# Tuning a minibinder against a metallo-beta-lactamase domain-containing protein

The target is a metallo-beta-lactamase domain-containing protein from Bacillota.

Target sequence: MKIQQIRNATLIVEYAGKKFLIDPMLAEKGTYPPFPNSLRQDQFNPLVGLPTSLDNITNVNAVIVTHLHLDHFDSVAKDVLPKDIKMFVQNEEDAKVDRNAGFQNVEVLQEDTVFDNIQLIKTKGEHGRGEILKRTGLVCGVVFKHQNEKTLYVAGDTVWYEAIQEVIDTHKPEIIVVNGGDNQFFEGGSLVMGKDDIYAVYKAAPTAKIISVHMEAVNHWTLSREELKNFIEEKGISSHVLVPDDGESYTF

Starting binder: SKRAYRRELRALLREAEDEFEDDLDALLQDAAYAMGLIDTDDATEEEERALDRYIEVVKEWLRRKR

The predicted pose of the binder on its target:
């Protein structure tokens, strides 16, 4: 497989001969207002430009949208993606939104979804801890399985909690992608994984490679790539935790 | 109040370019929901101030697009 970090949570995954675009936020730098009640209220999202052309990003076989927050599915993605492209979404509510936007080939991810002999297994997520969960909405992740590929787990916008351990124990993923920017509002704590959560993933899957994305791209990030690299060196796990710049790719 | 903030946000949306209207509406709904304003008529004084600050941020964003 090949995994390319595009920007924020936007990934290109080549898996068993198929290309997947995950959580496309494809607008130019500075297109949107900041997320409210958070750092950098004087800056506009995304904070950085795309590392490659829209043609390179959108030349894919299928799209996976884990949830409908602006930084995971924006109007530019809606405009440039073919309306007949295969699209996987977390639930029927999200599917209705995307069908109303004109997408004609929308499927709800299940625990047993298959695409061209690739298993796409929906996983649970929690987009924060405690009271903030009433406000952040439903999210999911996905496990990729195929007989000719290592098992891949894309966790999505989730913190570390019991269901993440259950995914690791059940599927034994060899490659794990986490949204690791420790994005926060001023109140309510981490909305996605921070450094301690990433370390918990390592402890649960010590032989896996962990790729931390969703970093430095939208205003409310609190964990920098530099800070995470320093932390993983301090913990002695830098051989297992990868911190890509935008545009970088890995082959497994 | 929740209705007053929704009216101000709708007025700002009418000033936005058509291509951003749906994304901005989704962003503002998520923001109000995350701050606890979308599901209650009884926003705290702090929550109302946070939304007032955000309205000024959106006004500045609109000015920069002009």
């Amino acid at each position: 497989m090949k995994i390319q970090q595009i920007r924020n949570a936007t990934l290109i995954v080549e898996y068993a001969g198929k290309k997947f675009l995950i959580d496309p936020m494809l607008a130019e730098k500075g297109t949107y207002p900041p997320f409210p009640n958070s750092l950098r209220q004087d800056q506009f999202n995304p904070l950085v430009g795309l590392p490659t052309s829209l043609d390179n990003i959108t030349n894919v076989n299928a799209v996976i949208v884990t949830h409908l927050h602006l930084d995971h599915f924006d109007s530019v993605a809606k405009d440039v993606l073919p309306k007949d492209i295969k699209m996987f979404v977390q639930n029927e509510e999200d599917a209705k939104v995307d069908r109303n936007a004109g997408f004609q080939n929308v499927e709800v991810l299940q625990e047993d979804t298959v695409f061209d002999n690739i298993q796409l297994i929906k996983t649970k997520g929690e987009h924060g801890r405690g009271e903030i969960l009433k406000r952040t909405g439903l999210v999911c992740g996905v496990v990729f399985k195929h007989q000719n590929e290592k098992t891949l787990y894309v966790a999505g916008d989730t913190v570390w909690y019991e269901a993440i351990q259950e995914v690791i124990d059940t599927h034994k993923p060899e490659i794990i992608v986490v949204n690791g920017g420790d994005n926060q509002f001023f109140e309510g704590g981490s909305l996605v994984m921070g450094k301690d959560d990433i370390y918990a993933v390592y402890k649960a899957a010590p032989t896996a490679k962990i790729i931390s994305v969703h970093m430095e791209a939208v205003n409310h990030w609190t964990l920098s790539r530099e800070e995470l690299k320093n932390f993983i060196e301090e913990k002695g796990i830098s051989s297992h935790v990868l911190v890509p710049d935008d545009g970088e790719s890995y082959t497994f | 109040s929740k209705r007053a903030y929704r009216r101000e946000l709708r007025a700002l949306l009418r000033e936005a370019e058509d291509e951003f209207e749906d994304d901005l509406d989704a962003l503002l709904q998520d923001a109000a929901y995350a701050m606890g304003l979308i599901d209650t008529d009884d926003a705290t004084e702090e929550e109302e101030r946070a939304l007032d600050r955000y309205i000024e941020v959106v006004k500045e964003w609109l000015r920069r697009k002009r």

Every structure and binding outcome here is a computer prediction rather than a measurement.

## A34→W

A34, in the binder's second helix, rests against target F185. If the binder takes on A34→W, its engagement with the target will likely be preserved. The tryptophan lies against target P36 and N37 instead, apparently trading one contact surface for another of similar worth. The starting design remains the incumbent, the best so far.

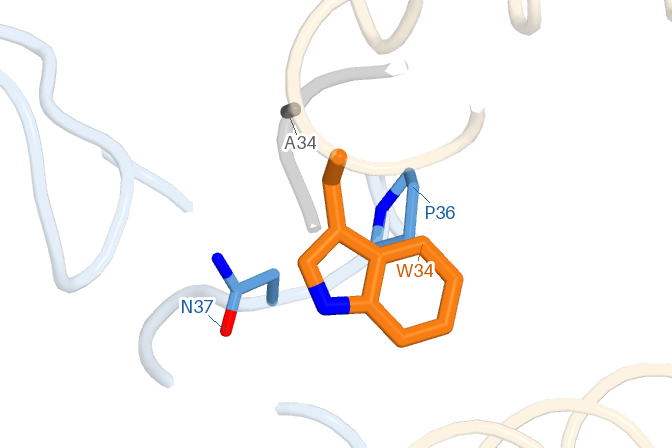
A34→W beside target P36 and N37, with the old binder laid onto the new pose, the old side chain gray, the new one orange and target residues blue. The close-ups each come from a single predicted structure, whose polar contacts are dashed; the text follows the consensus of the predictions, so the two can differ.

## Y33→I

Binder Y33, also in helix 2, touches target K134 and R135 and hydrogen-bonds to the K134 backbone. Introduce Y33→I and what you get is a predicted improvement in binding. Isoleucine gives up that bond but settles against target R135, T136 and F185, suggesting that compact, nonpolar packing is worth more here. This mutant becomes the incumbent.

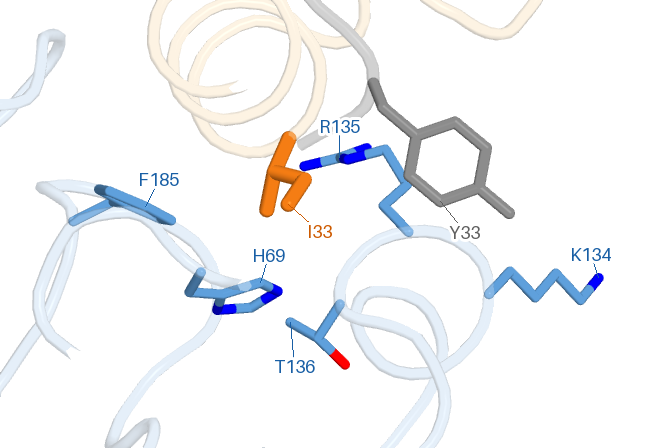
Y33→I among target K134, R135, T136 and F185.

## E21→G and M35→F

The binder's loop residue E21 makes no lasting contact with the target, while its M35, in helix 2, touches target P36. With E21→G and M35→F, predicted binding improves. Phenylalanine covers target P36 and N37, glycine stays out of contact, and binder K65 gains a hydrogen bond to the backbone of target G30. Aromatic rings often pack well on proline, though glycine could also relax the loop. Both substitutions are carried forward.

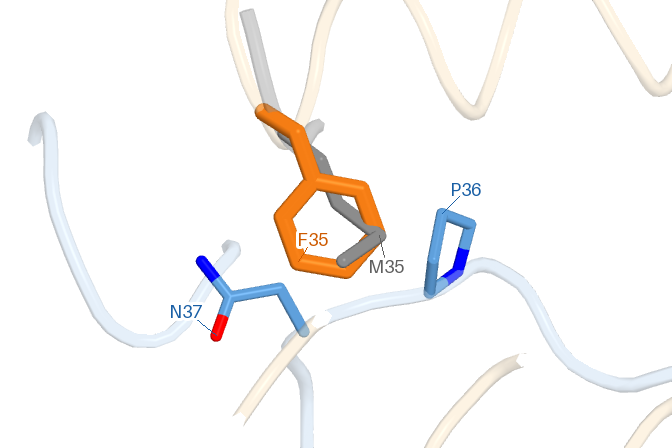
M35→F beside target P36 and N37.

## Q29→R and I33→K

In helix 2, binder Q29 grazes target L68 and H69, and binder I33 lies against target R135, T136 and F185. If the binder takes on Q29→R and I33→K, its engagement will likely be severely impaired. The new arginine finds no stable partner, and the lysine touches only target R135. Positive charge near that arginine and lost nonpolar packing are plausible causes, though the two substitutions cannot be separated.

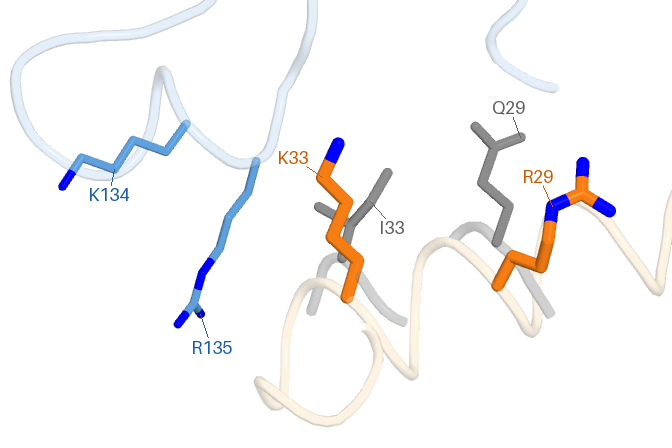
I33→K and Q29→R with target K134 and R135, the old binder laid onto the new pose.

## Y54→A

From helix 3, binder Y54 leans on target P34 and P36 and hydrogen-bonds to the P34 backbone. Introduce Y54→A and you get a steep decline in predicted binding. The mutant cannot be placed reliably on the target, so its contacts are unknown. Alanine has neither ring nor hydroxyl, which suggests that the tyrosine anchors the binder to this proline-rich loop. Y54 stays.

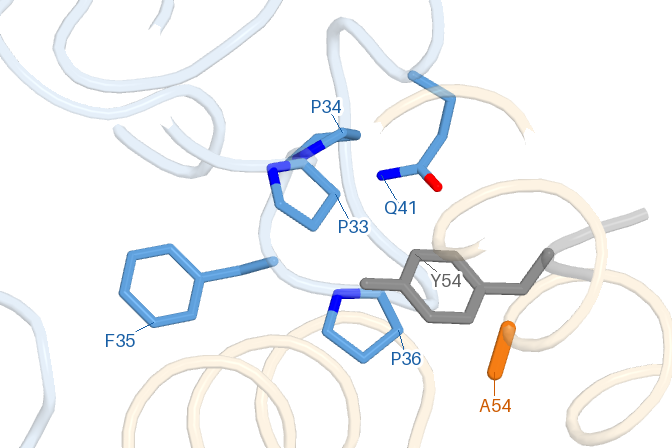
Y54→A near target P34, F35 and P36, the mutant laid onto the incumbent's pose.

## I33→H

Binder I33 meets target R135, T136 and F185, and its backbone hydrogen-bonds to R135. With I33→H, modelled binding weakens. Histidine still touches target R135 and T136 and bonds to the R135 backbone, but it loses F185. A polar ring seems a poor replacement for an aliphatic side chain against that phenylalanine, and the incumbent keeps isoleucine.

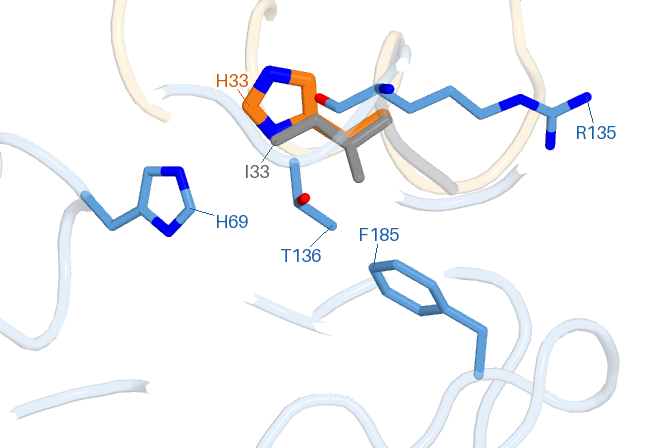
I33→H among target H69, R135, T136 and F185.

## A50→Y

Binder A50, in helix 3, only brushes target N37. If the binder takes on A50→Y, its engagement will likely be impaired. Tyrosine reaches target F186, but binder L27 leaves target L70 and binder K65 loses its bond to target G30. The added bulk may nudge the binder away from contacts that matter more. The incumbent stands.

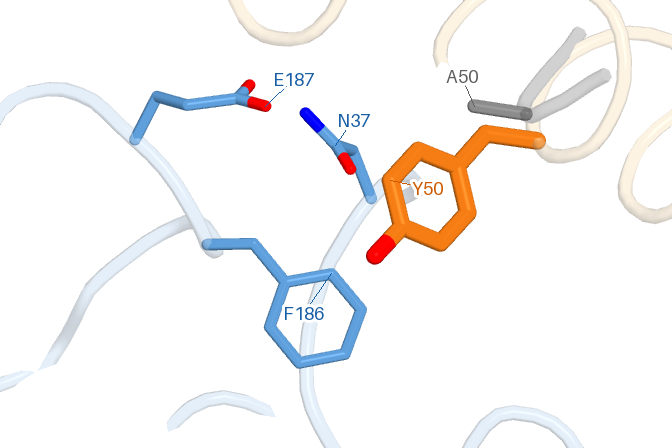
A50→Y near target N37, F186 and E187.

## W61→F and R64→N

In helix 3, binder W61 sits against target Y32, P33 and F44 and hydrogen-bonds to the backbone of target T31. Binder R64 also touches F44. Introduce W61→F and R64→N and the expected result is a decline in binding. Phenylalanine contacts target T31, Y32, P33 and F44, and asparagine still reaches F44. A phenyl ring cannot donate tryptophan's hydrogen bond, a possible cause, although shortening residue 64 may contribute. Neither substitution is kept.

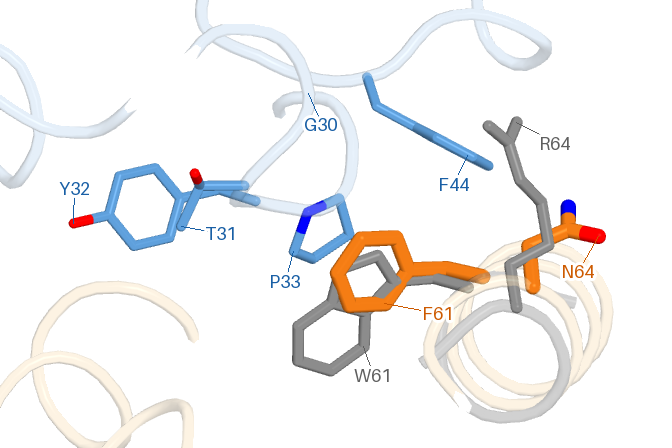
W61→F and R64→N beside target T31, Y32, P33 and F44.

## I33→N and W61→Y

Binder I33 occupies the patch formed by target R135, T136 and F185, while binder W61 bonds to target T31 and touches Y32, P33 and F44. With I33→N and W61→Y, computed binding weakens. Tyrosine retains both the hydrogen bond and the packing partners, whereas asparagine loses target T136 and the backbone bond to R135. That points toward the small, polar residue at 33 without clearing the tyrosine. The incumbent is unchanged.

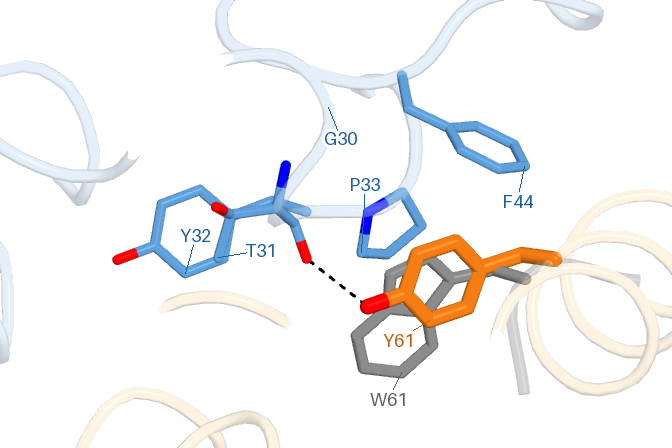
W61→Y beside target T31, Y32, P33 and F44.

## D23→N and F35→H

The binder's loop residue D23 hydrogen-bonds to target Y32 and S75 and touches L70. Binder F35 covers target P36 and N37. If the binder takes on D23→N and F35→H, its engagement will likely be greatly impaired. Asparagine keeps target L70 and bonds to K78 but lets go of Y32 and S75, while histidine retains only N37. Losing the carboxylate's bonds, the packing on proline, or both could explain the drop. The pair is discarded.

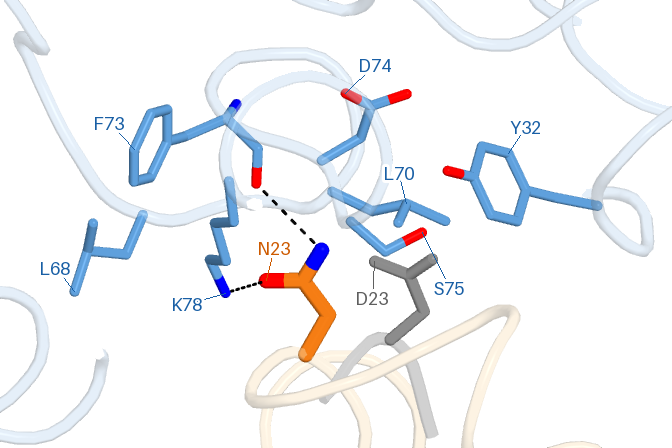
D23→N among target Y32, L70, S75 and K78.

## D30→P

Binder D30, in helix 2, lies against the target's F35. Introduce D30→P and what you get is better predicted binding. Proline touches both F35 and P36 of the target. Meanwhile binder D23 exchanges its bond to target Y32 for a salt bridge with K78, and binder F20 leaves target T31 and Y32. Proline often strains a helix, but its nonpolar ring probably suits this surface better than a charge does. This is the new incumbent.

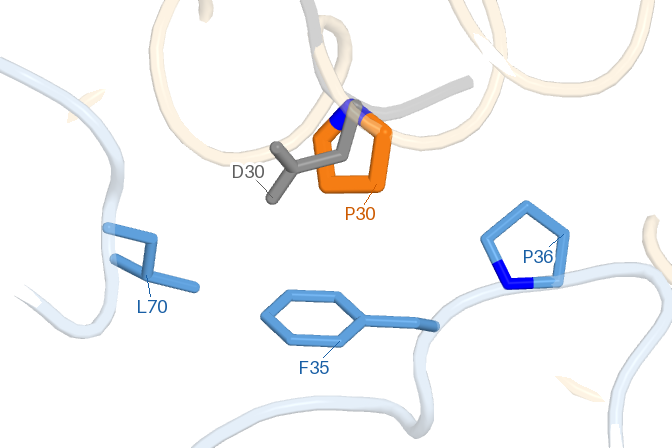
D30→P near target F35, P36 and L70.

## Q29→D and P30→E

Binder Q29 now touches target H69, and binder P30 rests on target F35 and P36. With Q29→D and P30→E, binding is predicted to weaken. Aspartate makes no lasting contact. Glutamate keeps target F35 and hydrogen-bonds to H69, but loses P36 and approaches the like charge of target D71. Repulsion and reduced packing may together outweigh the new bond, and the incumbent stays.

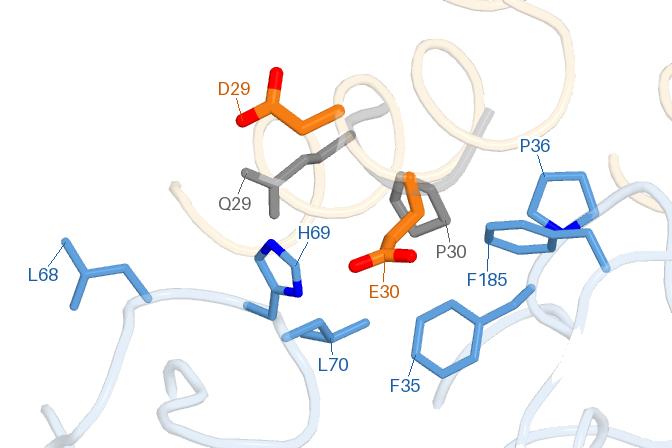
P30→E and Q29→D near target F35, P36, L68 and H69.

## A34→G and W61→F

Binder A34 touches target F185, and binder W61 bonds to target T31 alongside Y32, P33 and F44. If the binder takes on A34→G and W61→F, its engagement will likely suffer. Glycine trades target F185 for a backbone hydrogen bond to N37, while phenylalanine keeps the packing but again lacks the T31 bond. Either loss could be responsible, as could glycine's tendency to loosen a helix. Neither substitution goes forward.

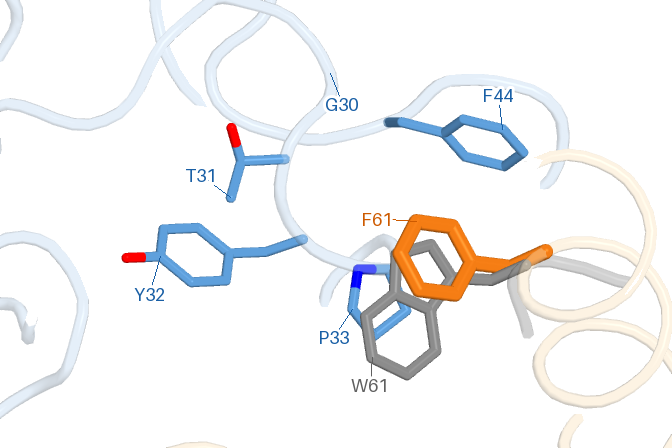
W61→F beside target T31, Y32, P33 and F44.

## P30→Q

Binder P30 spans target F35 and P36. Introduce P30→Q and you can expect a decline in binding. Like glutamate, glutamine keeps target F35, bonds to H69 and loses P36, and the salt bridge from binder D23 to target K78 disappears. Because glutamine is neutral, proline's advantage seems to go beyond removing a charge and probably includes its fit against P36. Proline is retained.

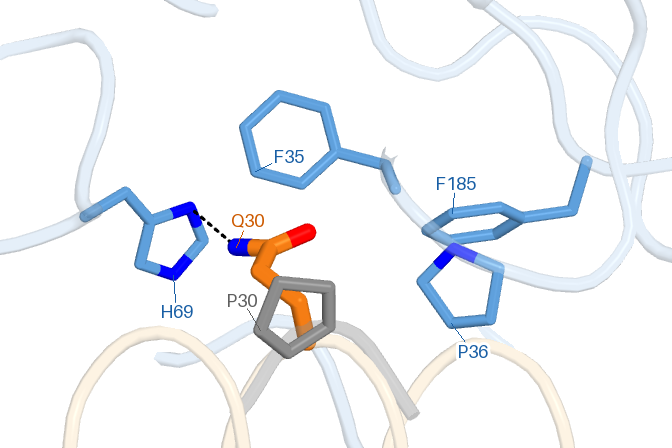
P30→Q near target F35, P36 and H69.

## D22→L and A32→E

Binder D22, in the loop, skims target Y32 and S75, and binder A32, in helix 2, is just within reach of target R135. With D22→L and A32→E, modelled binding improves. Leucine settles on target Y32, while glutamate's contact with R135 remains marginal. Elsewhere, binder D39 forms a salt bridge with target R135, and the backbone of binder D23 bonds to target S75. Nonpolar cover for the tyrosine is a plausible benefit, though neither substitution is tested alone. Both join the incumbent.

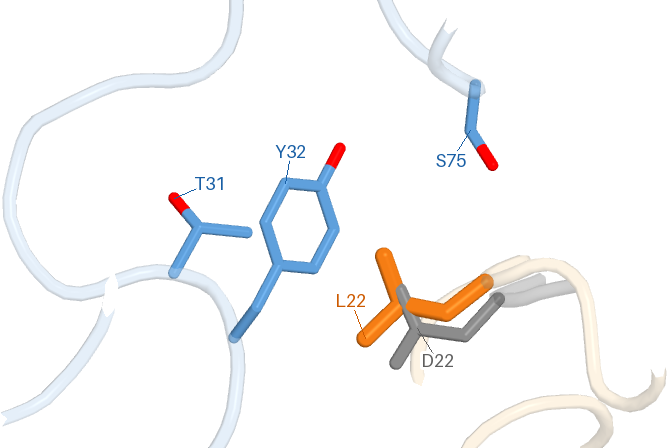
D22→L near target T31, Y32 and S75.

## A31→L and R64→K

Binder A31, in helix 2, grazes target P36, and binder R64 lies along target F44. If the binder takes on A31→L and R64→K, its engagement will likely be impaired. Leucine meets target P36 and lysine keeps F44, but binder L27 leaves target Y32 and L70, and binder I33 no longer packs against target R135. The cost may come from this wider shift, which either substitution could cause. Both are dropped.

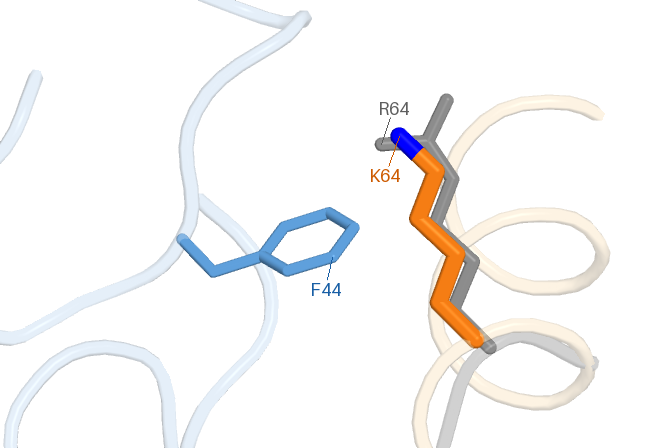
R64→K beside target F44.

## A31→W

The incumbent's A31 offers target P36 only a methyl group. Introduce A31→W and what you get is essentially no shift in predicted binding. Tryptophan rests on target P36 and binder L37 reaches target E131, but binder P30 loses P36, and binder D23 and I33 lose their backbone bonds to the target. Gains and losses appear to cancel, so the incumbent stays.

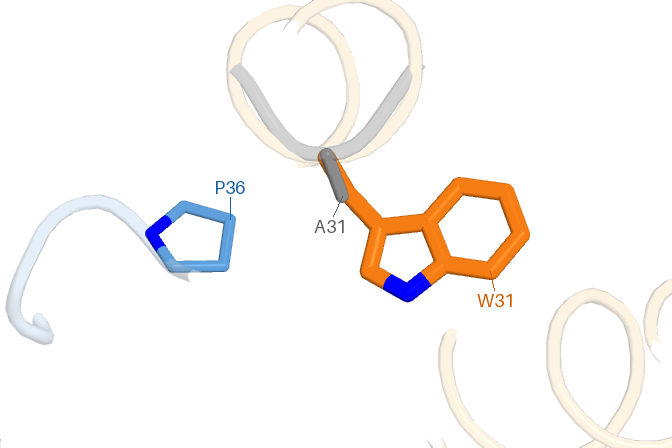
A31→W beside target P36.

## A31→Q

Binder A31 again starts at the fringe of target P36. With A31→Q, computed binding weakens. Glutamine makes scarcely any contact with P36 either, while binder P30 loses that proline and binder L27 loses target L70. Since tryptophan is tolerated, size alone is an unlikely explanation. Glutamine may instead disturb its neighbours without adding packing of its own. Alanine is kept.

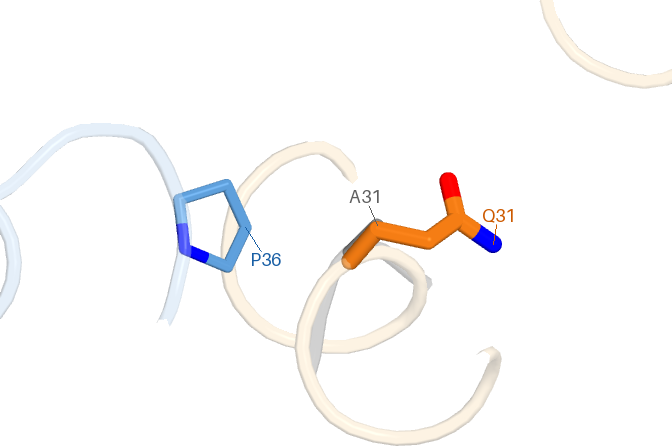
A31→Q beside target P36.

## The resulting design

The best design overall carries E21→G, D22→L, D30→P, A32→E, Y33→I and M35→F. Its interface is modelled with confidence, and it is predicted to bind far better than the start.

Final binder: SKRAYRRELRALLREAEDEFGLDLDALLQPAEIAFGLIDTDDATEEEERALDRYIEVVKEWLRRKR

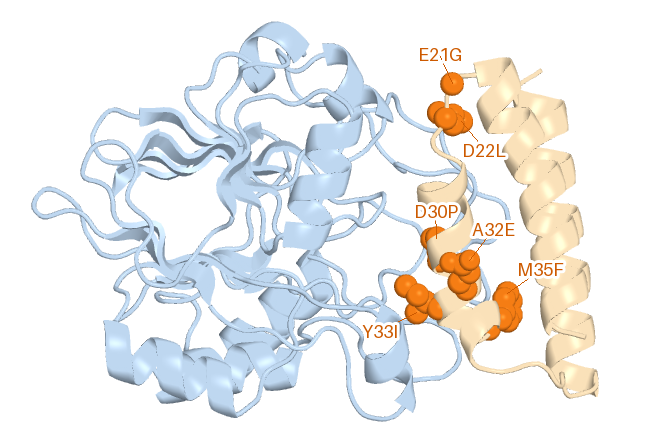
The final complex, with the target pale blue, the binder pale orange and the side chains that differ from the start as orange spheres.

## What this target wants from a binder

The predictions favor rings and nonpolar side chains along the target loop from T31 to N37. Binder Y54 has the clearest support, combining packing with a bond to the target backbone, and proline is preferred at binder position 30. Binder W61, F35 and L22 fit the same pattern, though their evidence comes from paired substitutions. Binder L27, V57 and R64 round out the modelled packing.

At target R135, T136 and F185, the predictions favor a branched, nonpolar isoleucine at binder position 33. Acidic residues appear useful where they meet a positive charge, as binder D23 does at target K78 and binder D39 at target R135.

They disfavor polar or charged side chains at binder positions 30 and 33, trimming Y54 to alanine, and tyrosine at 50. Extra bulk at 31 or 34 brings no predicted gain, so weigh each new contact against those it displaces.